# A minibinder along a strand of a Gemmatimonadota phosphatase-domain protein

The starting design is a 65-residue minibinder that lays its third strand alongside a strand of its target, a tyrosine specific protein phosphatases domain-containing protein from unclassified Gemmatimonadota. Nothing here is measured: every structure and outcome is a computed prediction.

Target sequence: MVLVDQLLDGWLGRRAPVRAAWDTWLRVRNEWAGNRPTEVESGCWIGAVPSQRRWRALEAAGVTHMVSLVGESSPPSWLASAAAVLWLPVSDRAGPALAQLRAGVEFLDAARAANRRVLVFCGSGSGRAPTLYAAWLIARDGVTPAAAIERLHDRRAIVAPTPRQLAALESWANVATDWPYSLKRRGRTVC

Starting binder: MSDYKVEVKVEKKPKNIEVQISIYDKDDPDNPTAAYIFFLTPKELEEDYEAIKELVRLFKRRRRR

In silico complex, binder last:
Amino acid sequence: MVLVDQLLDGWLGRRAPVRAAWDTWLRVRNEWAGNRPTEVESGCWIGAVPSQRRWRALEAAGVTHMVSLVGESSPPSWLASAAAVLWLPVSDRAGPALAQLRAGVEFLDAARAANRRVLVFCGSGSGRAPTLYAAWLIARDGVTPAAAIERLHDRRAIVAPTPRQLAALESWANVATDWPYSLKRRGRTVC
Amino acid sequence: MSDYKVEVKVEKKPKNIEVQISIYDKDDPDNPTAAYIFFLTPKELEEDYEAIKELVRLFKRRRRR
Repeated sequence: MVLVDQLLDGWLGRRAPVRAAWDTWLRVRNEWAGNRPTEVESGCWIGAVPSQRRWRALEAAGVTHMVSLVGESSPPSWLASAAAVLWLPVSDRAGPALAQLRAGVEFLDAARAANRRVLVFCGSGSGRAPTLYAAWLIARDGVTPAAAIERLHDRRAIVAPTPRQLAALESWANVATDWPYSLKRRGRTVC
Repeated sequence: MSDYKVEVKVEKKPKNIEVQISIYDKDDPDNPTAAYIFFLTPKELEEDYEAIKELVRLFKRRRRR
């Protein structure tokens, strides 16, 4: 399903009016499907902006750290029972800036190193949030942008970064190999 | 010279202390590039104080690139 959407996304991008209708349908489909958070790795979720009820379920699953990429609004007030929220406002369909990808990857790396459980969210959990998570996989595992997205798509079928979001990942991949992101610099030892 | 603007807000809430560190590009003062929001007990705030200061310093240095 999501792989087909990615192929259609490239084709539909060349036909802007058809693309707008397709994007509307995807959002309606996500609402009808219940659009639940996906645990894409142990202790790490991608999802839509959580309702109070969904936040209680994530909190009960031990989530304490979150990243919001919703540019249209600040994080919901009910997330105040978390330990930390990083807000990286990105307009819908836009690619995060390199500084935002770096901040998000460093935050997620620190949370994982401390054995914290995390949620990365945006409006629908299909574009902006998967983009940041893919940037984390690239920095952490050295995989290509395509391979990172494929991993996320295999777990969360609605993962469908826009062309601008894919371009942001390509730019990130070029600099991620050149800059250290390791918690090793903060005194955490890896023998 | 245009640097990141860093704003720190601390607000005591009924159950915790909310610390928000907002990072702005000087040219976009209404929309943060990033905001770190921590929900801390007083003890946790005391323990995390130096880490919070280091985050601020890192963003100020990166503006010059």

Backbone hydrogen bonds join binder Ala35, Ile37 and Phe39 to target Trp87, Val85 and Ala83, respectively, and another ties the backbone of binder Thr33 to target Gln100.

Side chains fill in around this seam. Binder Pro32 and Ala35 rest on target Trp87, Tyr36 on target Leu86 and Phe107, and Ile37 on target Pro75 and Val85. Binder Phe38 covers target Ala84, while Phe39 reaches target Leu79, Ala80 and Ala82. Each design below is made from the best so far, called the current lead, and compared with it.

## The two ends of the pairing strand

Carrying p.Phe38Met and p.Phe39Met, the binder forms a weaker predicted interaction with the target than the starting design does. Met38 only grazes target Ala84. Met39 trades target Leu79, Ala80 and Ala82 for Ser81 and loses the backbone bond to Ala83. As the binder shifts, its Phe59 meets target Ala103, but its Ile37 side chain leaves target Val85. Flexible chains may be poor substitutes for flat rings here, though the two effects cannot be separated.

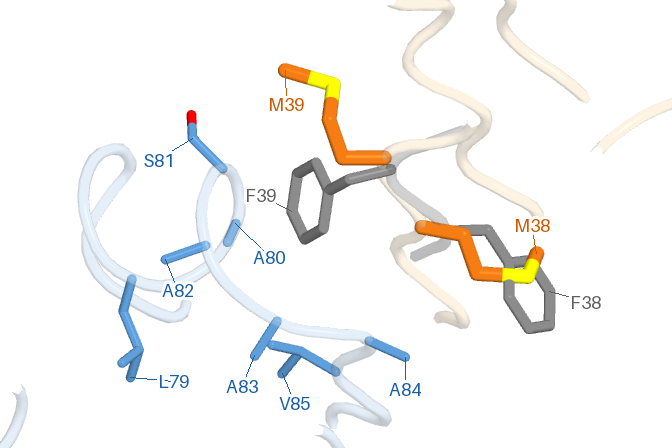
The p.Phe38Met and p.Phe39Met mutations beside target Leu79 through Val85, with old side chains gray, new ones orange and target residues blue. Only one of the repeated predictions is pictured each time, with dashes for its possible hydrogen bonds; the text counts only contacts that most of the models share.

It would seem that p.Phe39Tyr leaves predicted affinity about where it was. The ring loses target Leu79 but keeps Ala80, Ala82 and the backbone bond to Ala83, suggesting that the site tolerates an added hydroxyl. The starting design remains the current lead.

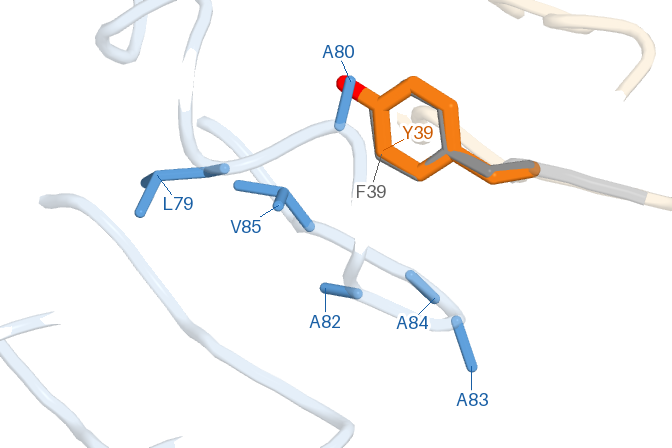
The p.Phe39Tyr mutation with target Leu79, Ala80, Ala82 and Ala83.

The p.Ala34Met variant, set against the current lead, is predicted to be a stronger binder. Alanine hardly reaches target Leu86, Trp87 and Leu88. With a shift in pose, methionine settles against Ala99 and Ala103 on a target helix, probably burying nonpolar surface that a lone methyl group cannot cover. This design becomes the current lead.

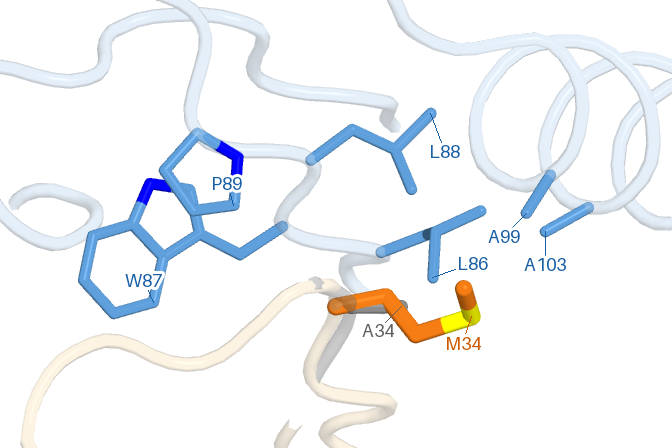
The p.Ala34Met mutation with target Leu86 through Pro89, Ala99 and Ala103.

## Side chains along the seam

Together, p.Thr33Ala and p.Ile37Lys weaken predicted affinity, and neither is kept. Both positions retain their backbone hydrogen bonds as the binder shifts. However, Ala33 lacks threonine's side-chain contact with target Gln100, and Lys37 gives up isoleucine's contacts with target Pro75 and Val85. A charged, flexible lysine plausibly suits that nonpolar patch poorly, but this pair alone cannot establish it.

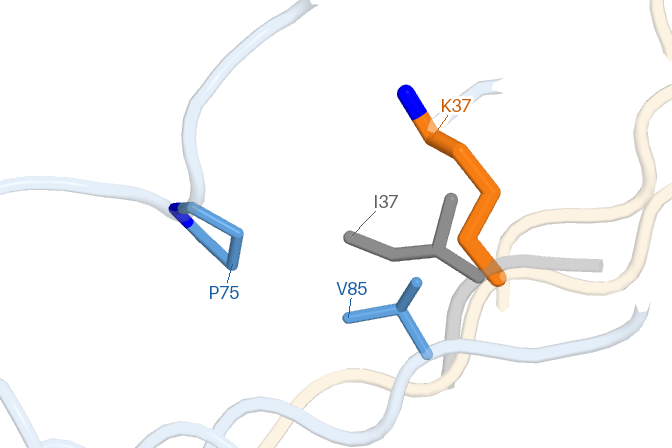
The p.Ile37Lys mutation with target Pro75 and Val85.

The variant with p.Ala35Ser and p.Phe39Arg is expected to leave the binder far less able to bind, and is set aside. The pose shifts, with Ser35 keeping alanine's contacts to target Trp87. Arg39 holds on to target Ala80 and the backbone bond to Ala83, and adds a hydrogen bond to the Leu79 backbone, but no longer lies against Ala82 and Ala83. The new bond may not repay the lost ring, and serine's polarity could also contribute.

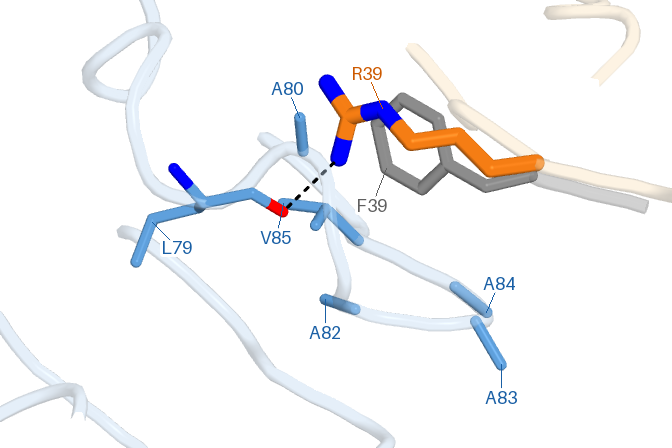
The p.Phe39Arg mutation with target Leu79, Ala80, Ala82 and Ala83.

Carrying p.Pro32Arg and p.Tyr36Phe, the binder forms a modelled interaction that roughly matches the current lead's. Arg32 touches target Trp87 as proline does, and Phe36 still covers target Leu86 and Phe107, so the tyrosine hydroxyl appears dispensable. The binder shifts and its Met34 loses target Ala99. Neither mutation goes forward.

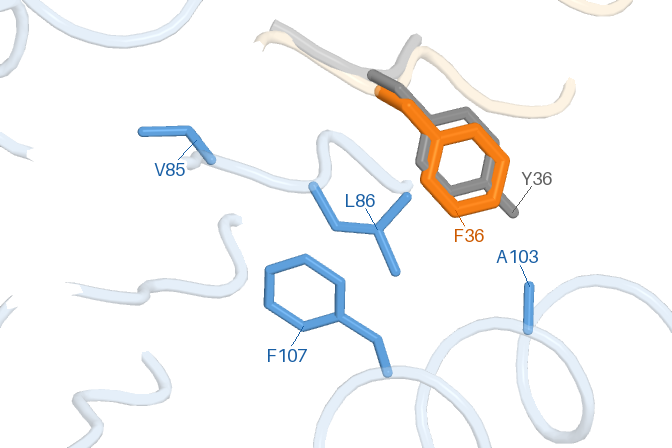
The p.Tyr36Phe mutation with target Val85, Leu86, Ala103 and Phe107.

It would seem that p.Ala35Val with p.Arg62Lys leaves predicted affinity higher. Val35 keeps both the backbone bond and the side-chain contact with target Trp87, although binder Pro32 slips off that residue as the pose shifts. Binder position 62 makes no lasting target contact before or after. Valine's extra nonpolar bulk against the tryptophan is a plausible explanation, but no design isolates it. Both mutations join the current lead.

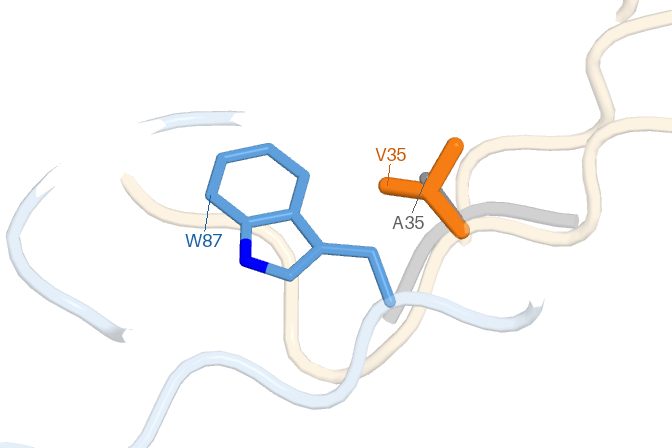
The p.Ala35Val mutation with target Trp87.

## The strand and its neighboring helix

The variant with p.Phe38Val and p.Glu54Asp, set against the current lead, is a far weaker binder in the prediction. Phe38 spans target Ala84 and Val190, whereas valine only brushes Ala83 and Ala84. On the binder's helix, the shorter Asp54 loses glutamate's salt bridge to target Arg186. Elsewhere, binder Asn16 gains a hydrogen bond to the target Ala80 backbone and binder Ile37 regains target Pro75, while the binder's Phe39 ring leaves target Ala83. Lost reach at either mutated position could explain the drop, and both mutations are discarded.

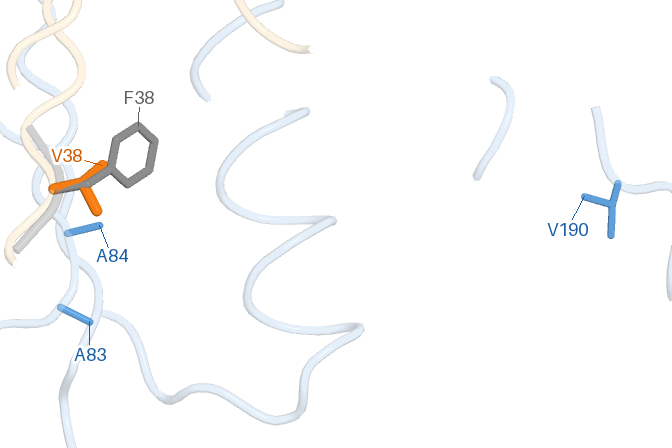
The p.Phe38Val mutation with target Ala83, Ala84 and Val190.

Combining p.Phe38Glu and p.Phe39Ser greatly weakens predicted affinity, so the current lead stands. The two rings cover target Ala80, Ala82, Ala83, Ala84 and Val190, a nonpolar surface unlikely to welcome a charge and a small polar group. This variant cannot be placed reliably on the target, so its own contacts are unknown.

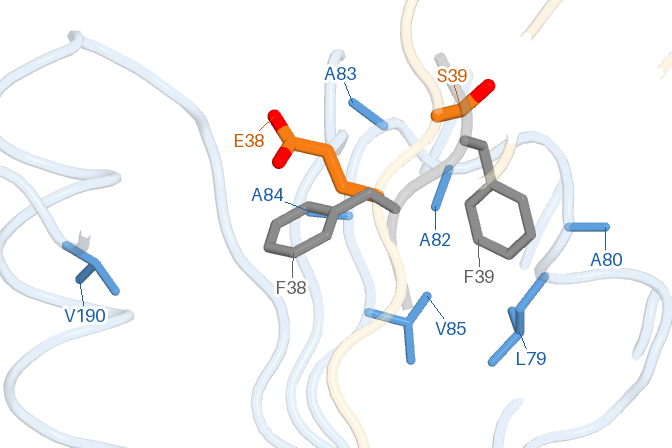
The p.Phe38Glu and p.Phe39Ser mutations with target Ala80, Ala82, Ala83, Ala84 and Val190.

The p.Thr33Ala variant is expected to leave the binder about as able to bind as before, and is not adopted. The side-chain contact with target Gln100 disappears, while the backbone hydrogen bond survives. This points to p.Ile37Lys as the likely problem in the earlier pair, although the lead has changed since then.

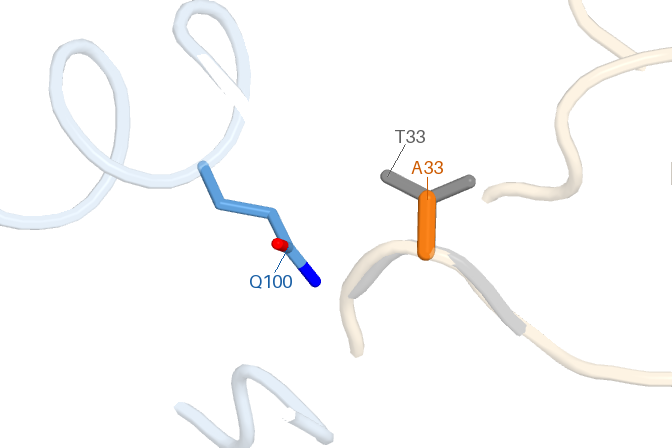
The p.Thr33Ala mutation with target Gln100.

Carrying p.Phe38Tyr and p.Leu58Phe, the binder forms a stronger predicted interaction than the current lead, and takes its place. Tyr38 preserves the ring's contacts with target Ala84 and Val190. Binder Leu58 has no stable target contact, and Phe58 just skims target Leu183. The binder's Phe39 ring also loses target Ala83. These small differences do not clearly explain the gain, and neither mutation can claim it alone.

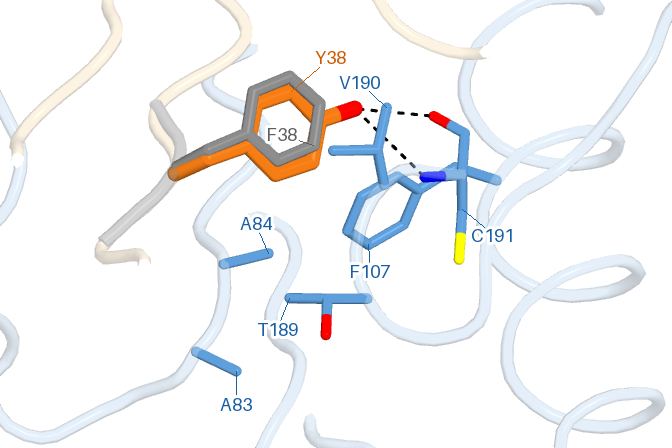
The p.Phe38Tyr mutation with target Ala84, Phe107, Thr189 and Val190.

## In and around the contact surface

It would seem that p.Met1His with p.Tyr24Phe leaves computed affinity lower, so the pair is dropped. Neither binder position holds a target contact before or after. Binder Ala51 does lose target Val190, which may signal an indirect effect, but the contacts offer no direct explanation.

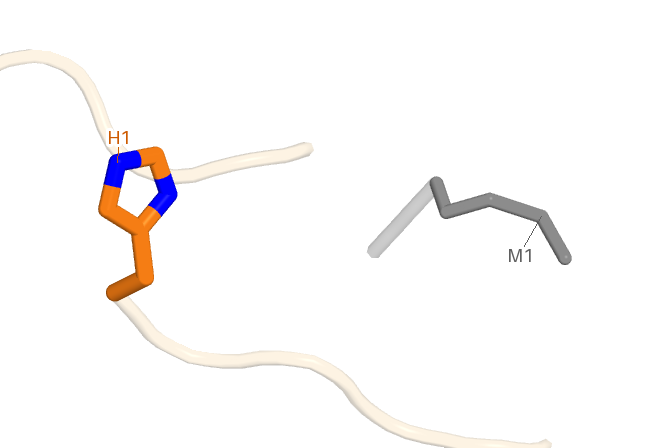
The p.Met1His mutation, with the old binder laid onto the new pose and no target residue near enough to draw.

The p.Leu40Gln variant, set against the current lead, is predicted to be a far weaker binder and is not retained. Leucine nestles against target Thr189 and Val190. With glutamine, the binder adopts a different pose, in which this residue lies against target Ser81 and Ala83 and hydrogen-bonds to their backbones. Leucine appears to be a nonpolar anchor that those bonds cannot replace.

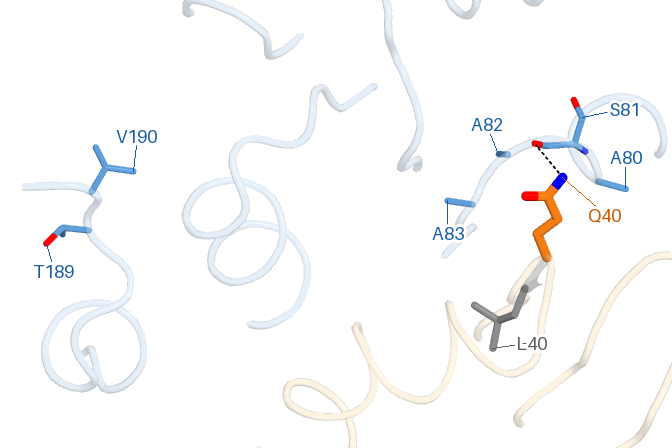
The p.Leu40Gln mutation with target Ser81, Ala83, Thr189 and Val190.

Introducing p.Val35Gln weakens predicted affinity, so valine stays. Glutamine keeps the backbone bond and side-chain contact with target Trp87, but the binder shifts, and its Tyr38 and Ala51 both lose target Val190. A longer, polar side chain here may unsettle the far end of the interface.

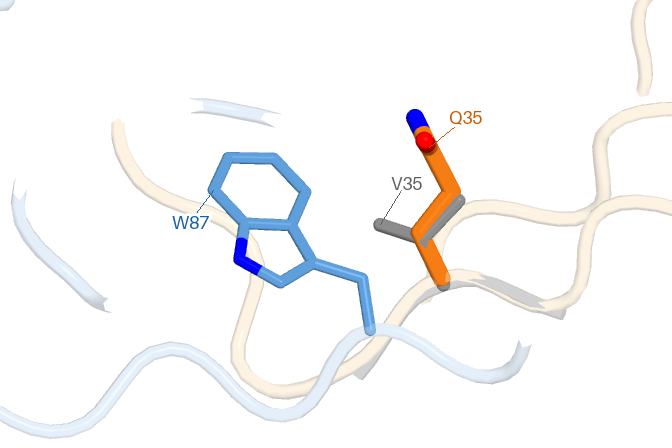
The p.Val35Gln mutation with target Trp87.

The p.Arg57Glu variant is expected to leave the binder about as able to bind, and the current lead is unchanged. Neither side chain makes a persistent target contact from this position on the binder's helix, which probably explains why reversing the charge matters so little.

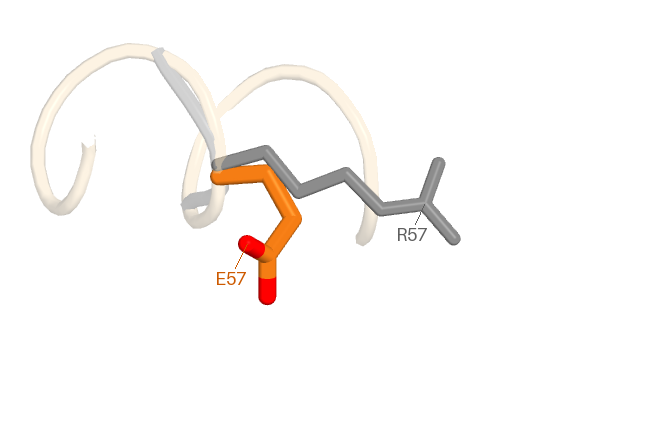
The p.Arg57Glu mutation, with no target residue near enough to draw.

## What this target wants from a binder

The best design overall carries p.Ala34Met, p.Ala35Val, p.Phe38Tyr, p.Leu58Phe and p.Arg62Lys. It is predicted to bind far better than the starting design, and its interface is modelled with confidence.

Final binder: MSDYKVEVKVEKKPKNIEVQISIYDKDDPDNPTMVYIYFLTPKELEEDYEAIKELVRFFKRKRRR

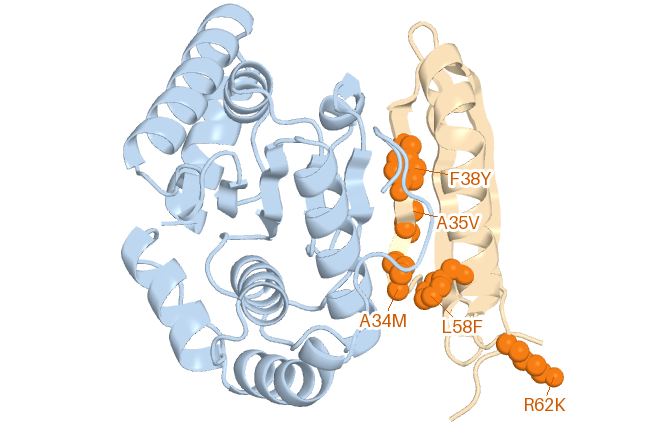
The final complex, with the target pale blue, the binder pale orange and side chains that differ from the start as orange spheres.

The predictions favor a binder strand that pairs with target Ala83, Val85 and Trp87 and covers the surrounding nonpolar surface. At one end, that means a long hydrophobic residue such as methionine at binder position 34, reaching target Ala99 and Ala103, and a compact nonpolar residue at 35, against target Trp87. In the middle, either tyrosine or phenylalanine serves at binder position 36, and isoleucine suits 37.

At the other end, the predictions favor aromatic rings at binder positions 38 and 39 and leucine at 40. Target Val190 is a focal point, met by binder Tyr38 and Leu40 from the strand and Asp48, Ala51 and Ile52 from the helix. Binder Asp48 also hydrogen-bonds to the backbone of that target loop, though no design tests its importance.

Binder positions 33 and 57 tolerate the replacements tried. The predictions argue against polar or charged replacements at binder positions 35, 37 and 40, and against removing the rings at 38 and 39, although the evidence at 37 through 39 comes from paired mutations. Shortening binder Glu54 also deserves caution. Several designs keep their backbone hydrogen bonds and still lose predicted affinity, so the strand pairing appears to need well-fitted nonpolar side chains around it.